Client: A methionine on a loop of the target, peptidyl-prolyl cis-trans isomerase, nestles against this nanobody.

The target is: MAEKLTFTLDTGDGEHKDVVIKLRPDLAPGHVERITELAKEGFYDGVVFHRVIPGFMAQGGDPTGTGMGGSDKPDLKAEFNSEPHTRGTCSMARTQVPDSANSQFFICFDDAEFLDGQYTVWGQVEEGMEHVDALPKGEPPAQPGKIVKATIA

The starting binder is: EVQLVESGGGLVKPGGSLRLSCAASGFTISDYTMAWFRQAPGKEREFVSAIFRSGITLYADSVKGRFTISRDNAKNSLYLQMNSLRAEDTAVYYCAAQRDDPVGPGKIYWGQGTLVTVSS

Predicted starting complex, target first:
């Protein structure tokens, strides 16, 4: 059973830096399965963080880099849970429809209490949050940071 | 009612040019990410180009340097200038619009499509 996901990031300086995320299948088994499957397939490799809002969150997981794309897999049913959105929380993006998550995700920079109970938390950054802090900012950033490689351990 | 209506498709020879238009109604395009996608017969729909609310543009590698996306906020219209067309650009081209929710993709609105055929 996979316990950790590592994103190797390039924040625009050409250096690769690891962000280690503890997976939480106890909170969101279907979402953890989706994230793990996509990571193993190389789906996230090369994917940019296309929406990065200072003091809020960094959003990625769309290989088109537009926010309009996702995987060819079916949308996920919501697994909303009581885990609070705090710094380093990994949660799943969705539309206004609760059962619309697919491959896009976000990592919180700070407390985002207004999301609690309304988004599916699936993980927590354990190491390297400072590398997420270093992601270029913008909607989209002019020079987005990206996942060079996503690996499962 | 949100509507996107594409026009400007047609038959063109390789190396030729074509300008697609997308007239939007029911919303203000400057509040949205606007994009072009295309779908060749028997293939999945693929990303072509986008213009974000900020004005930043994005292009698929296969069209960089040949296609230019633009918008005219006064006419509430999106455009795609296609130059140096190739046979592989043959597809139905779709206009798309999306405004993000707080932390996710919003609903994507799609037009009906306009056919571009690049043939000798």
């Amino acid at each position: 059973m996979a316990e950790k996901l590592t994103f190797t990031l390039d924040t625009g300086d050409g250096e690769h830096k690891d962000v280690v995320i503890k997976l939480r299948p106890d909170l969101a088994p279907g979402h953890v399965e989706r994230i793990t499957e996509l990571a193993k397939e190389g789906f996230y490799d090369g994917v940019v963080f296309h929406r990065v809002i200072p003091g809020f969150m960094a959003q990625g997981g769309d290989p088109t880099g537009t926010g309009m794309g996702g995987s060819d897999k079916p949308d996920l049913k919501a697994e909303f849970n009581s885990e609070p959105h705090t710094r380093g929380t990994c949660s799943m993006a969705r539309t206004q429809v609760p059962d619309s998550a697919n491959s896009q995700f976000f990592i919180c920079f700070d407390d985002a209490e207004f999301l609690d109970g309304q988004y599916t938390v699936w993980g927590q950054v354990e190491e390297g949050m400072e590398h997420v802090d270093a992601l270029p900012k913008g909607e989209p950033p002019a020079q987005p940071g990206k996942i060079v490689k996503a690996t499962i351990a | 009612e949100v509507q996107l209506v594409e026009s400007g498709g047609g038959l063109v020879k390789p190396g030729g040019s074509l300008r697609l238009s997308c007239a939007a109604s029911g919303f203000t395009i400057s509040d949205y990410t606007m994009a072009w996608f295309r779908q060749a017969p028997g293939k999945e729909r693929e990303f072509v180009s986008a213009i974000f609310r900020s004005g930043i543009t994005l292009y698929a590698d296969s069209v960089k340097g040949r296609f230019t996306i633009s918008r005219d906020n006064a006419k509430n219209s999106l455009y795609l200038q296609m130059n140096s067309l190739r046979a592989e650009d043959t597809a139905v081209y779709y206009c798309a619009a999306q405004r993000d929710d707080p932390v996710g993709p919003g609903k994507i609105y799609w037009g009906q499509g306009t056919l571009v055929t690049v043939s000798s």

How do they meet?

Consultant: Every structure and outcome here is predicted; none comes from measurement. Numbering runs sequentially along each chain, without an antibody scheme. That methionine, Met68, lies among the binder's Thr33, Ala35, Phe37, Gln98 and Ile108. The binder's CDR3 passes the target's Arg51 and sets its own Val103 in a hydrophobic pocket.

Client: The first step gives the binder asparagine in place of Phe52 and serine in place of Gly104. Phe52, in CDR2, rests on target Thr66 and Pro140; Gly104, in CDR3, grazes target Arg51, Gln59, Ala93 and Arg94. How well does this variant bind?

Consultant: Less well than before, by prediction, so both substitutions are dropped. No reliable binding arrangement emerges. Lost aromatic packing or crowding at the glycine could be responsible.

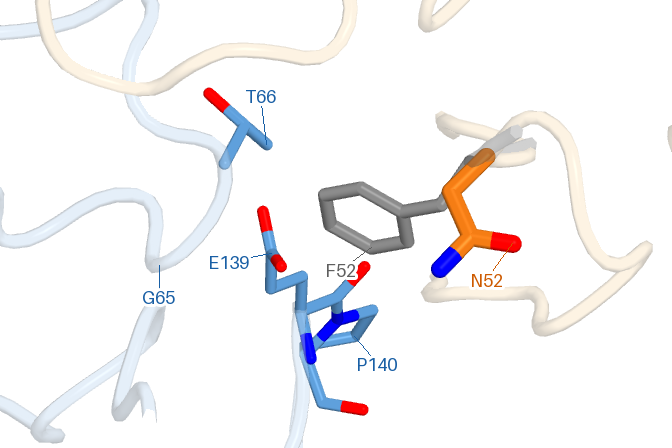
Asparagine in place of Phe52, overlaid on the earlier pose near target Thr66 and Pro140, with the old side chain gray, the new orange and target residues blue. Each close-up shows one of several predicted models, with close polar atoms joined by dashes; some don't hold up in repeat predictions, and the text doesn't count them.

Client: Take arginine in place of Pro102 and isoleucine in place of Pro105, both in CDR3. Pro102's backbone hydrogen-bonds to target Arg51, and Pro105 lies against target Ala93 and Arg94. Upgrade or downgrade?

Consultant: A large predicted upgrade, making this the current lead. Arg102 keeps the backbone bond. Ile105 extends the packing to target Thr95 and Gln104 and bonds backbone to backbone with Arg94, plausibly using the amide hydrogen proline lacks. Binder Gly104 gains a backbone bond to target Gln59, while binder Asp100 loses its packing and salt bridge with Arg51. Neither substitution can be credited alone.

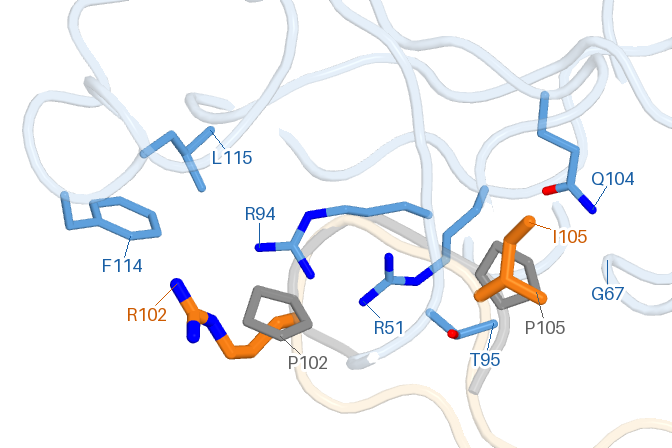
Isoleucine in place of Pro105 and arginine in place of Pro102, with target Arg51, Arg94, Thr95 and Gln104.

Client: Next come methionine in place of Phe52, the ring on target Thr66 and Pro140, and asparagine in place of CDR3's Asp100, which now only brushes target Arg51. Do they impair binding?

Consultant: Yes, predicted binding is badly impaired, and the lead stands. Met52 keeps both partners, Asn100 leans on Arg51, and binder Leu58 reaches Thr66. Binder Val103 trades a backbone bond to target Tyr119 for packing. These shifts hardly explain so large a loss.

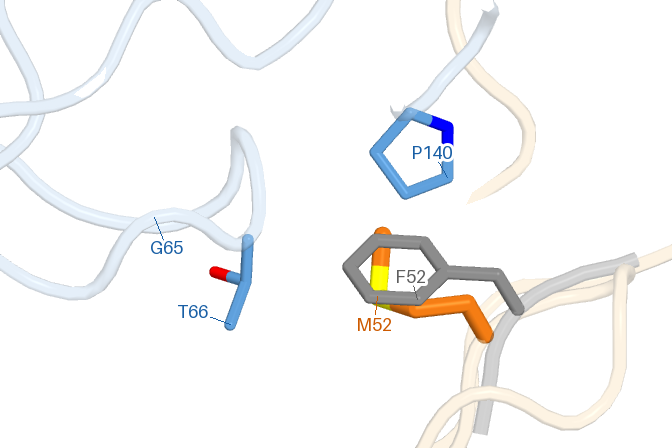
Methionine in place of Phe52, beside target Gly65, Thr66 and Pro140.

Client: Does tyrosine in place of Gln98 favour binding or disfavour it? That CDR3 glutamine touches target Met68 and hydrogen-bonds to the backbone of neighbouring Gly67.

Consultant: It strongly disfavours modelled binding and is discarded. The binder finds no convincing placement. A bulky ring probably cannot reproduce the slender amide's bond in that space.

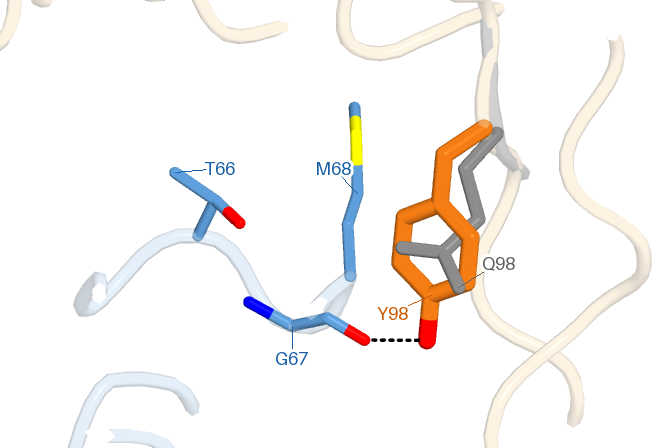
Tyrosine in place of Gln98, beside target Thr66, Gly67 and Met68.

Client: How does affinity change with leucine in place of Phe52 and phenylalanine in place of Gly104? Phe52 covers target Thr66 and Pro140, and the glycine's backbone bonds to target Gln59.

Consultant: Expected affinity falls sharply, so neither is kept. The geometry is uncertain, but a ring may not fit where glycine sits, and leucine offers less flat surface than Phe52.

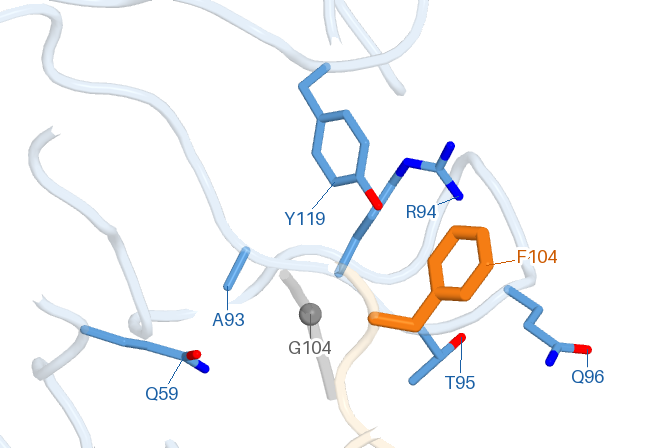
Phenylalanine in place of Gly104, among target Gln59, Ala93, Arg94 and Tyr119.

Client: What's the verdict on tyrosine in place of Phe52, over target Thr66 and Pro140, with proline back in place of Arg102, whose backbone holds target Arg51?

Consultant: Unfavourable, with much weaker predicted binding; the lead is unchanged. No trustworthy complex forms. The added hydroxyl may be hard to bury, or proline may strain the loop.

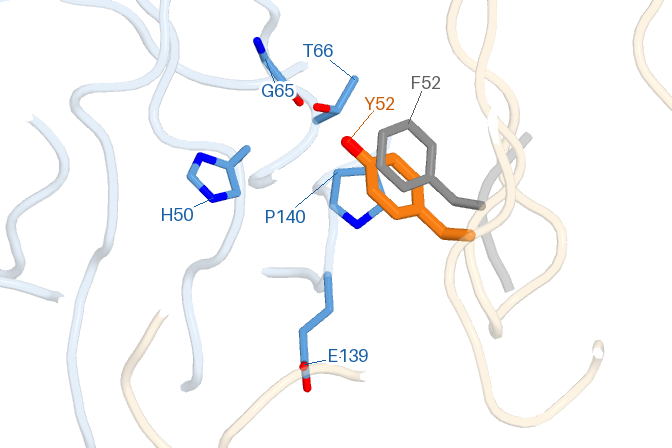
Tyrosine in place of Phe52, near target His50, Thr66, Glu139 and Pro140.

Client: Now pair tyrosine in place of Phe52 with isoleucine in place of Val103. The valine contacts target Phe56, Met57, Phe106 and Leu115, and its backbone bonds to Tyr119. How well does that bind?

Consultant: Far less well than the lead, the prediction says, so it is set aside. Its contacts cannot be read reliably. Tyr52 is common to both of these losses, which makes it a suspect without isolating it.

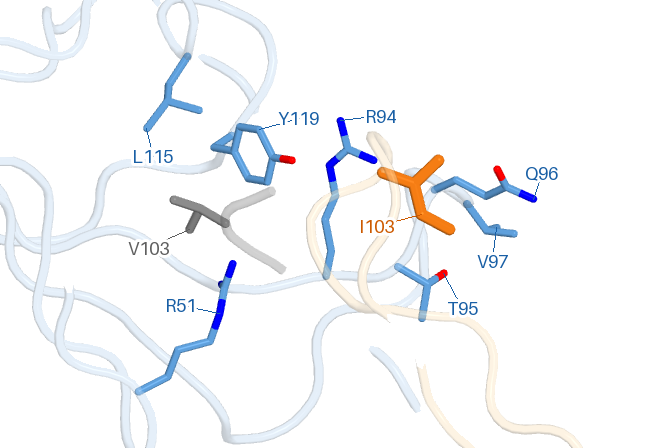
Isoleucine in place of Val103, overlaid on the earlier pose near target Arg51, Leu115 and Tyr119.

Client: In CDR2, consider tyrosine in place of Ser54, which skims target Pro140, and threonine in place of Leu58, which rests on target Gly65. Is that an upgrade or a downgrade?

Consultant: A steep computed downgrade, and it goes no further. With no dependable structure, I can only suggest that threonine covers Gly65 poorly or tyrosine crowds the edge.

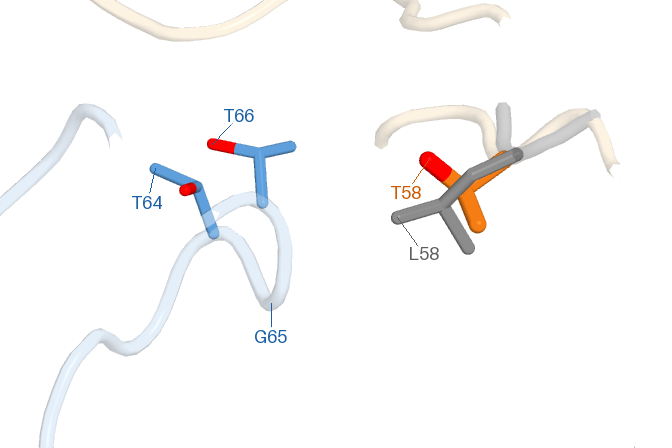
Threonine in place of Leu58, beside target Thr64, Gly65 and Thr66.

Client: Does isoleucine in place of Val103, with arginine in place of Ile105, impair binding? Val103 occupies the hydrophobic pocket, and Ile105 lies along target Ala93, Arg94, Thr95 and Gln104.

Consultant: No, predicted binding is left about intact, and the lead stays. Ile103 keeps the pocket contacts, with packing replacing the bond to target Tyr119. Arg105 retains the Arg94 backbone bond, adding a salt bridge to target Asp75 and a bond to target Ser100's backbone, but leaves Ala93 and Thr95. Gains and losses may cancel.

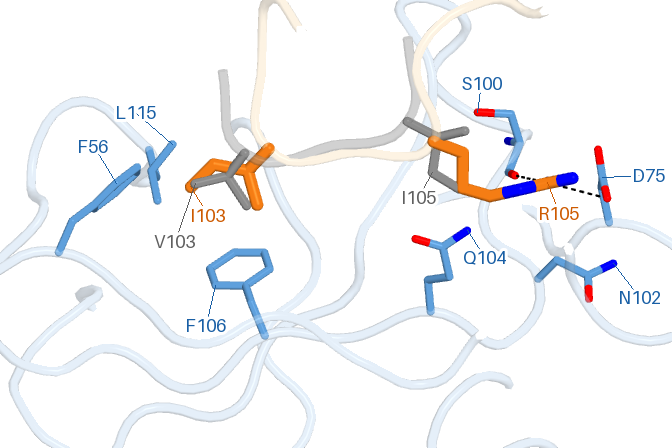
Arginine in place of Ile105 and isoleucine in place of Val103, with target Phe56, Asp75, Ser100 and Phe106.

Client: This step puts proline in place of Asp101 and valine in place of Ile108, both in CDR3. The aspartate scarcely meets target Arg51; the isoleucine touches target Met68. Does that favour binding or disfavour it?

Consultant: It favours predicted binding and becomes the current lead. Pro101's backbone bonds to Arg51 and Val108 still touches Met68, though binder Val103 loses its bond to target Tyr119. Proline may steady the loop, but the valine could contribute too.

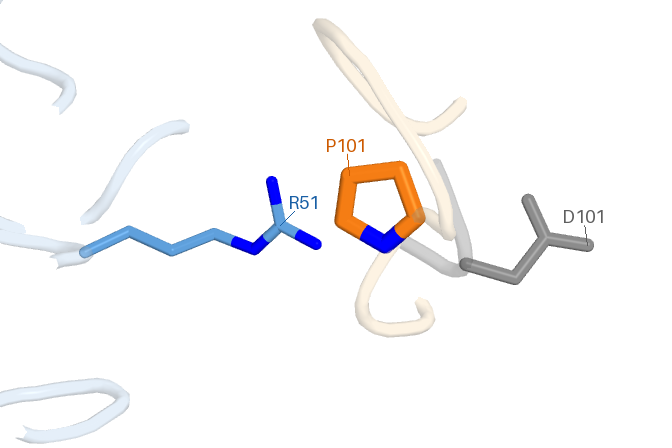
Proline in place of Asp101, beside target Arg51.

Client: How does affinity respond to isoleucine in place of Gln98 and aspartate in place of Pro101? The glutamine engages target Gly67 and Met68, and the proline's backbone engages target Arg51.

Consultant: It is expected to drop steeply, so both are rejected. No credible arrangement appears. Isoleucine's side chain cannot bond to Gly67, and removing proline may loosen the loop.

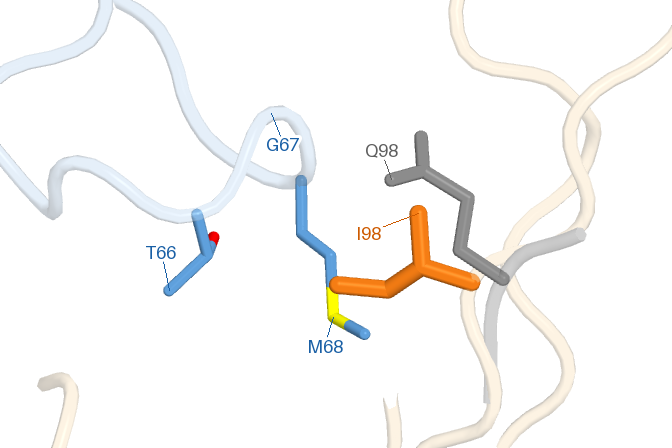
Isoleucine in place of Gln98, overlaid on the earlier pose beside target Gly67 and Met68.

Client: What's the verdict on proline in place of Asp100, whose negative charge now sits near target Glu139?

Consultant: Favourable: computed binding improves, and this becomes the current lead. Pro100 makes no lasting target contact. Relief of repulsion may help, as may a stiffer loop. Asparagine also removed the charge and fared badly, though it came with Met52.

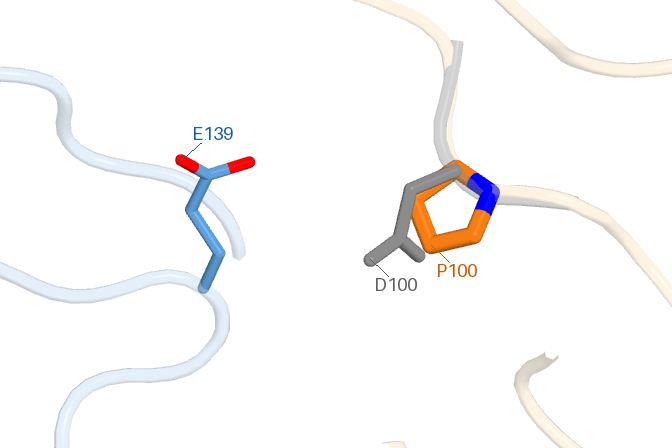
Proline in place of Asp100, near target Glu139.

Client: After valine in place of Thr33, a CDR1 residue against target Met68, how well does the nanobody bind?

Consultant: About as well as before, by prediction, so the lead keeps threonine. The similarly shaped valine also touches Met68, suggesting the hydroxyl matters little.

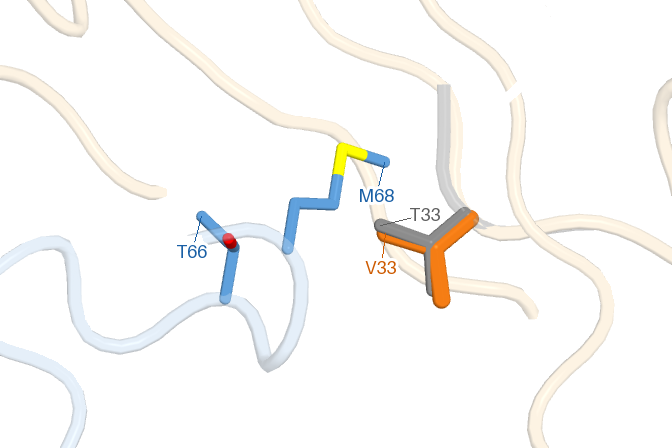
Valine in place of Thr33, beside target Thr66 and Met68.

Client: Take aspartate in place of Pro101, which bonds to target Arg51, and arginine in place of Ile105, which lines target Ala93 to Thr95 and Gln104. Upgrade or downgrade?

Consultant: A large predicted downgrade, so the lead holds. Both positions keep their backbone bonds. Arg105 again reaches target Asp75 and Ser100 while leaving Thr95, and binder Val103 gains target Met57 and Leu115. The contacts don't explain the loss; a more flexible loop might.

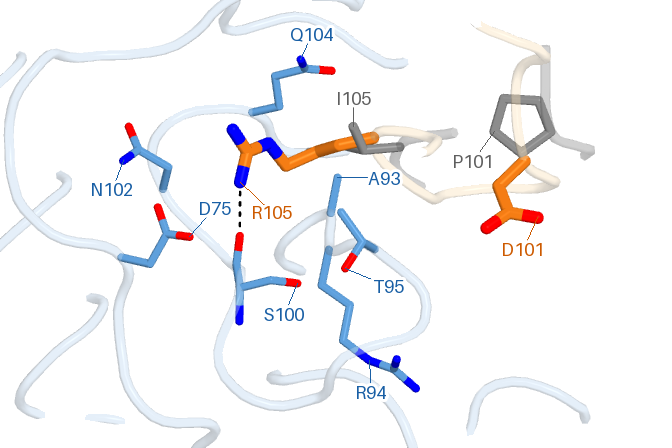
Arginine in place of Ile105 and aspartate in place of Pro101, with target Asp75, Arg94 and Ser100.

Client: Does glutamate in place of Ala35, with asparagine in place of Val103, impair binding? Ala35, in CDR1, touches target Met68; Val103 meets target Phe56, Phe106 and Tyr119.

Consultant: Yes, modelled binding suffers severely, and neither is adopted. The binder has no clear placement. Both put polar groups against greasy surfaces, so either could be costly.

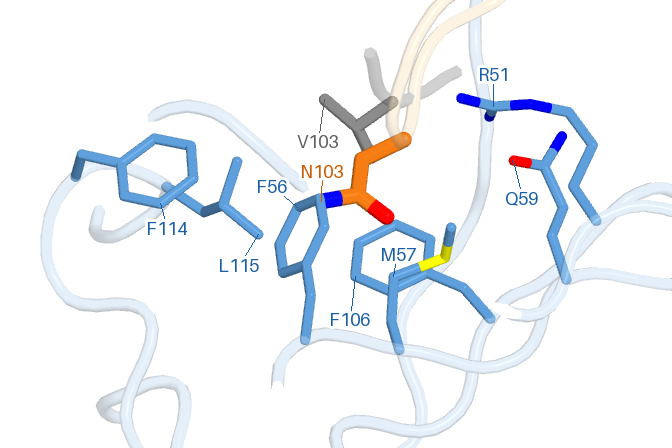
Asparagine in place of Val103, overlaid on the earlier pose among target Phe56, Met57, Phe106 and Leu115.

Client: Which design comes out best overall?

Consultant: The one carrying Pro100, Pro101, Arg102, Ile105 and Val108. It is predicted to bind far better than the start, with a confidently modelled interface.

Its sequence is: EVQLVESGGGLVKPGGSLRLSCAASGFTISDYTMAWFRQAPGKEREFVSAIFRSGITLYADSVKGRFTISRDNAKNSLYLQMNSLRAEDTAVYYCAAQRPPRVGIGKVYWGQGTLVTVSS

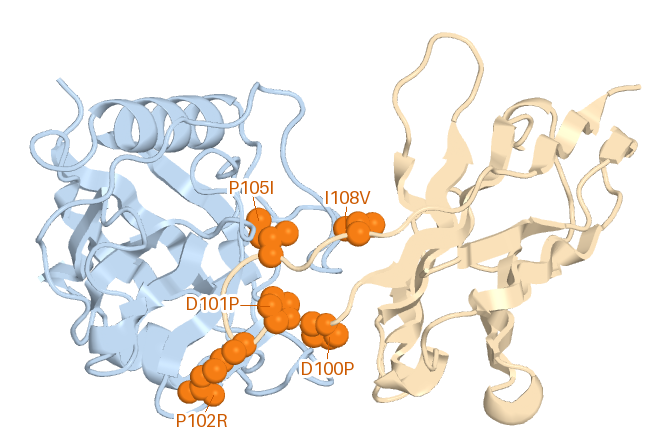
The whole final complex, with the target pale blue, the binder pale orange and side chains that differ from the start as orange spheres.

Client: So what does this target want from a binder?

Consultant: The predictions favour a CDR3 that binds through its backbone: positions 101 and 102 to target Arg51, Gly104 to target Gln59, and 105 to target Arg94. Prolines at 100 and 101 appear to support that shape. Branched hydrophobic side chains suit 103, in the aromatic pocket, and 105.

Around target Met68, they favour the binder's Gln98 with its bond to Gly67, and accept threonine or valine at 33, alongside Ala35, Phe37 and Val108. Binder Phe47, Phe52, Ile56 and Leu58 cover the target loops around Thr66 and Pro140.

They argue against a bulky ring at 98 and an acid at 100. Paired substitutions also caution, less conclusively, against replacing Phe52, enlarging Gly104, or putting polar side chains at 35 and 103.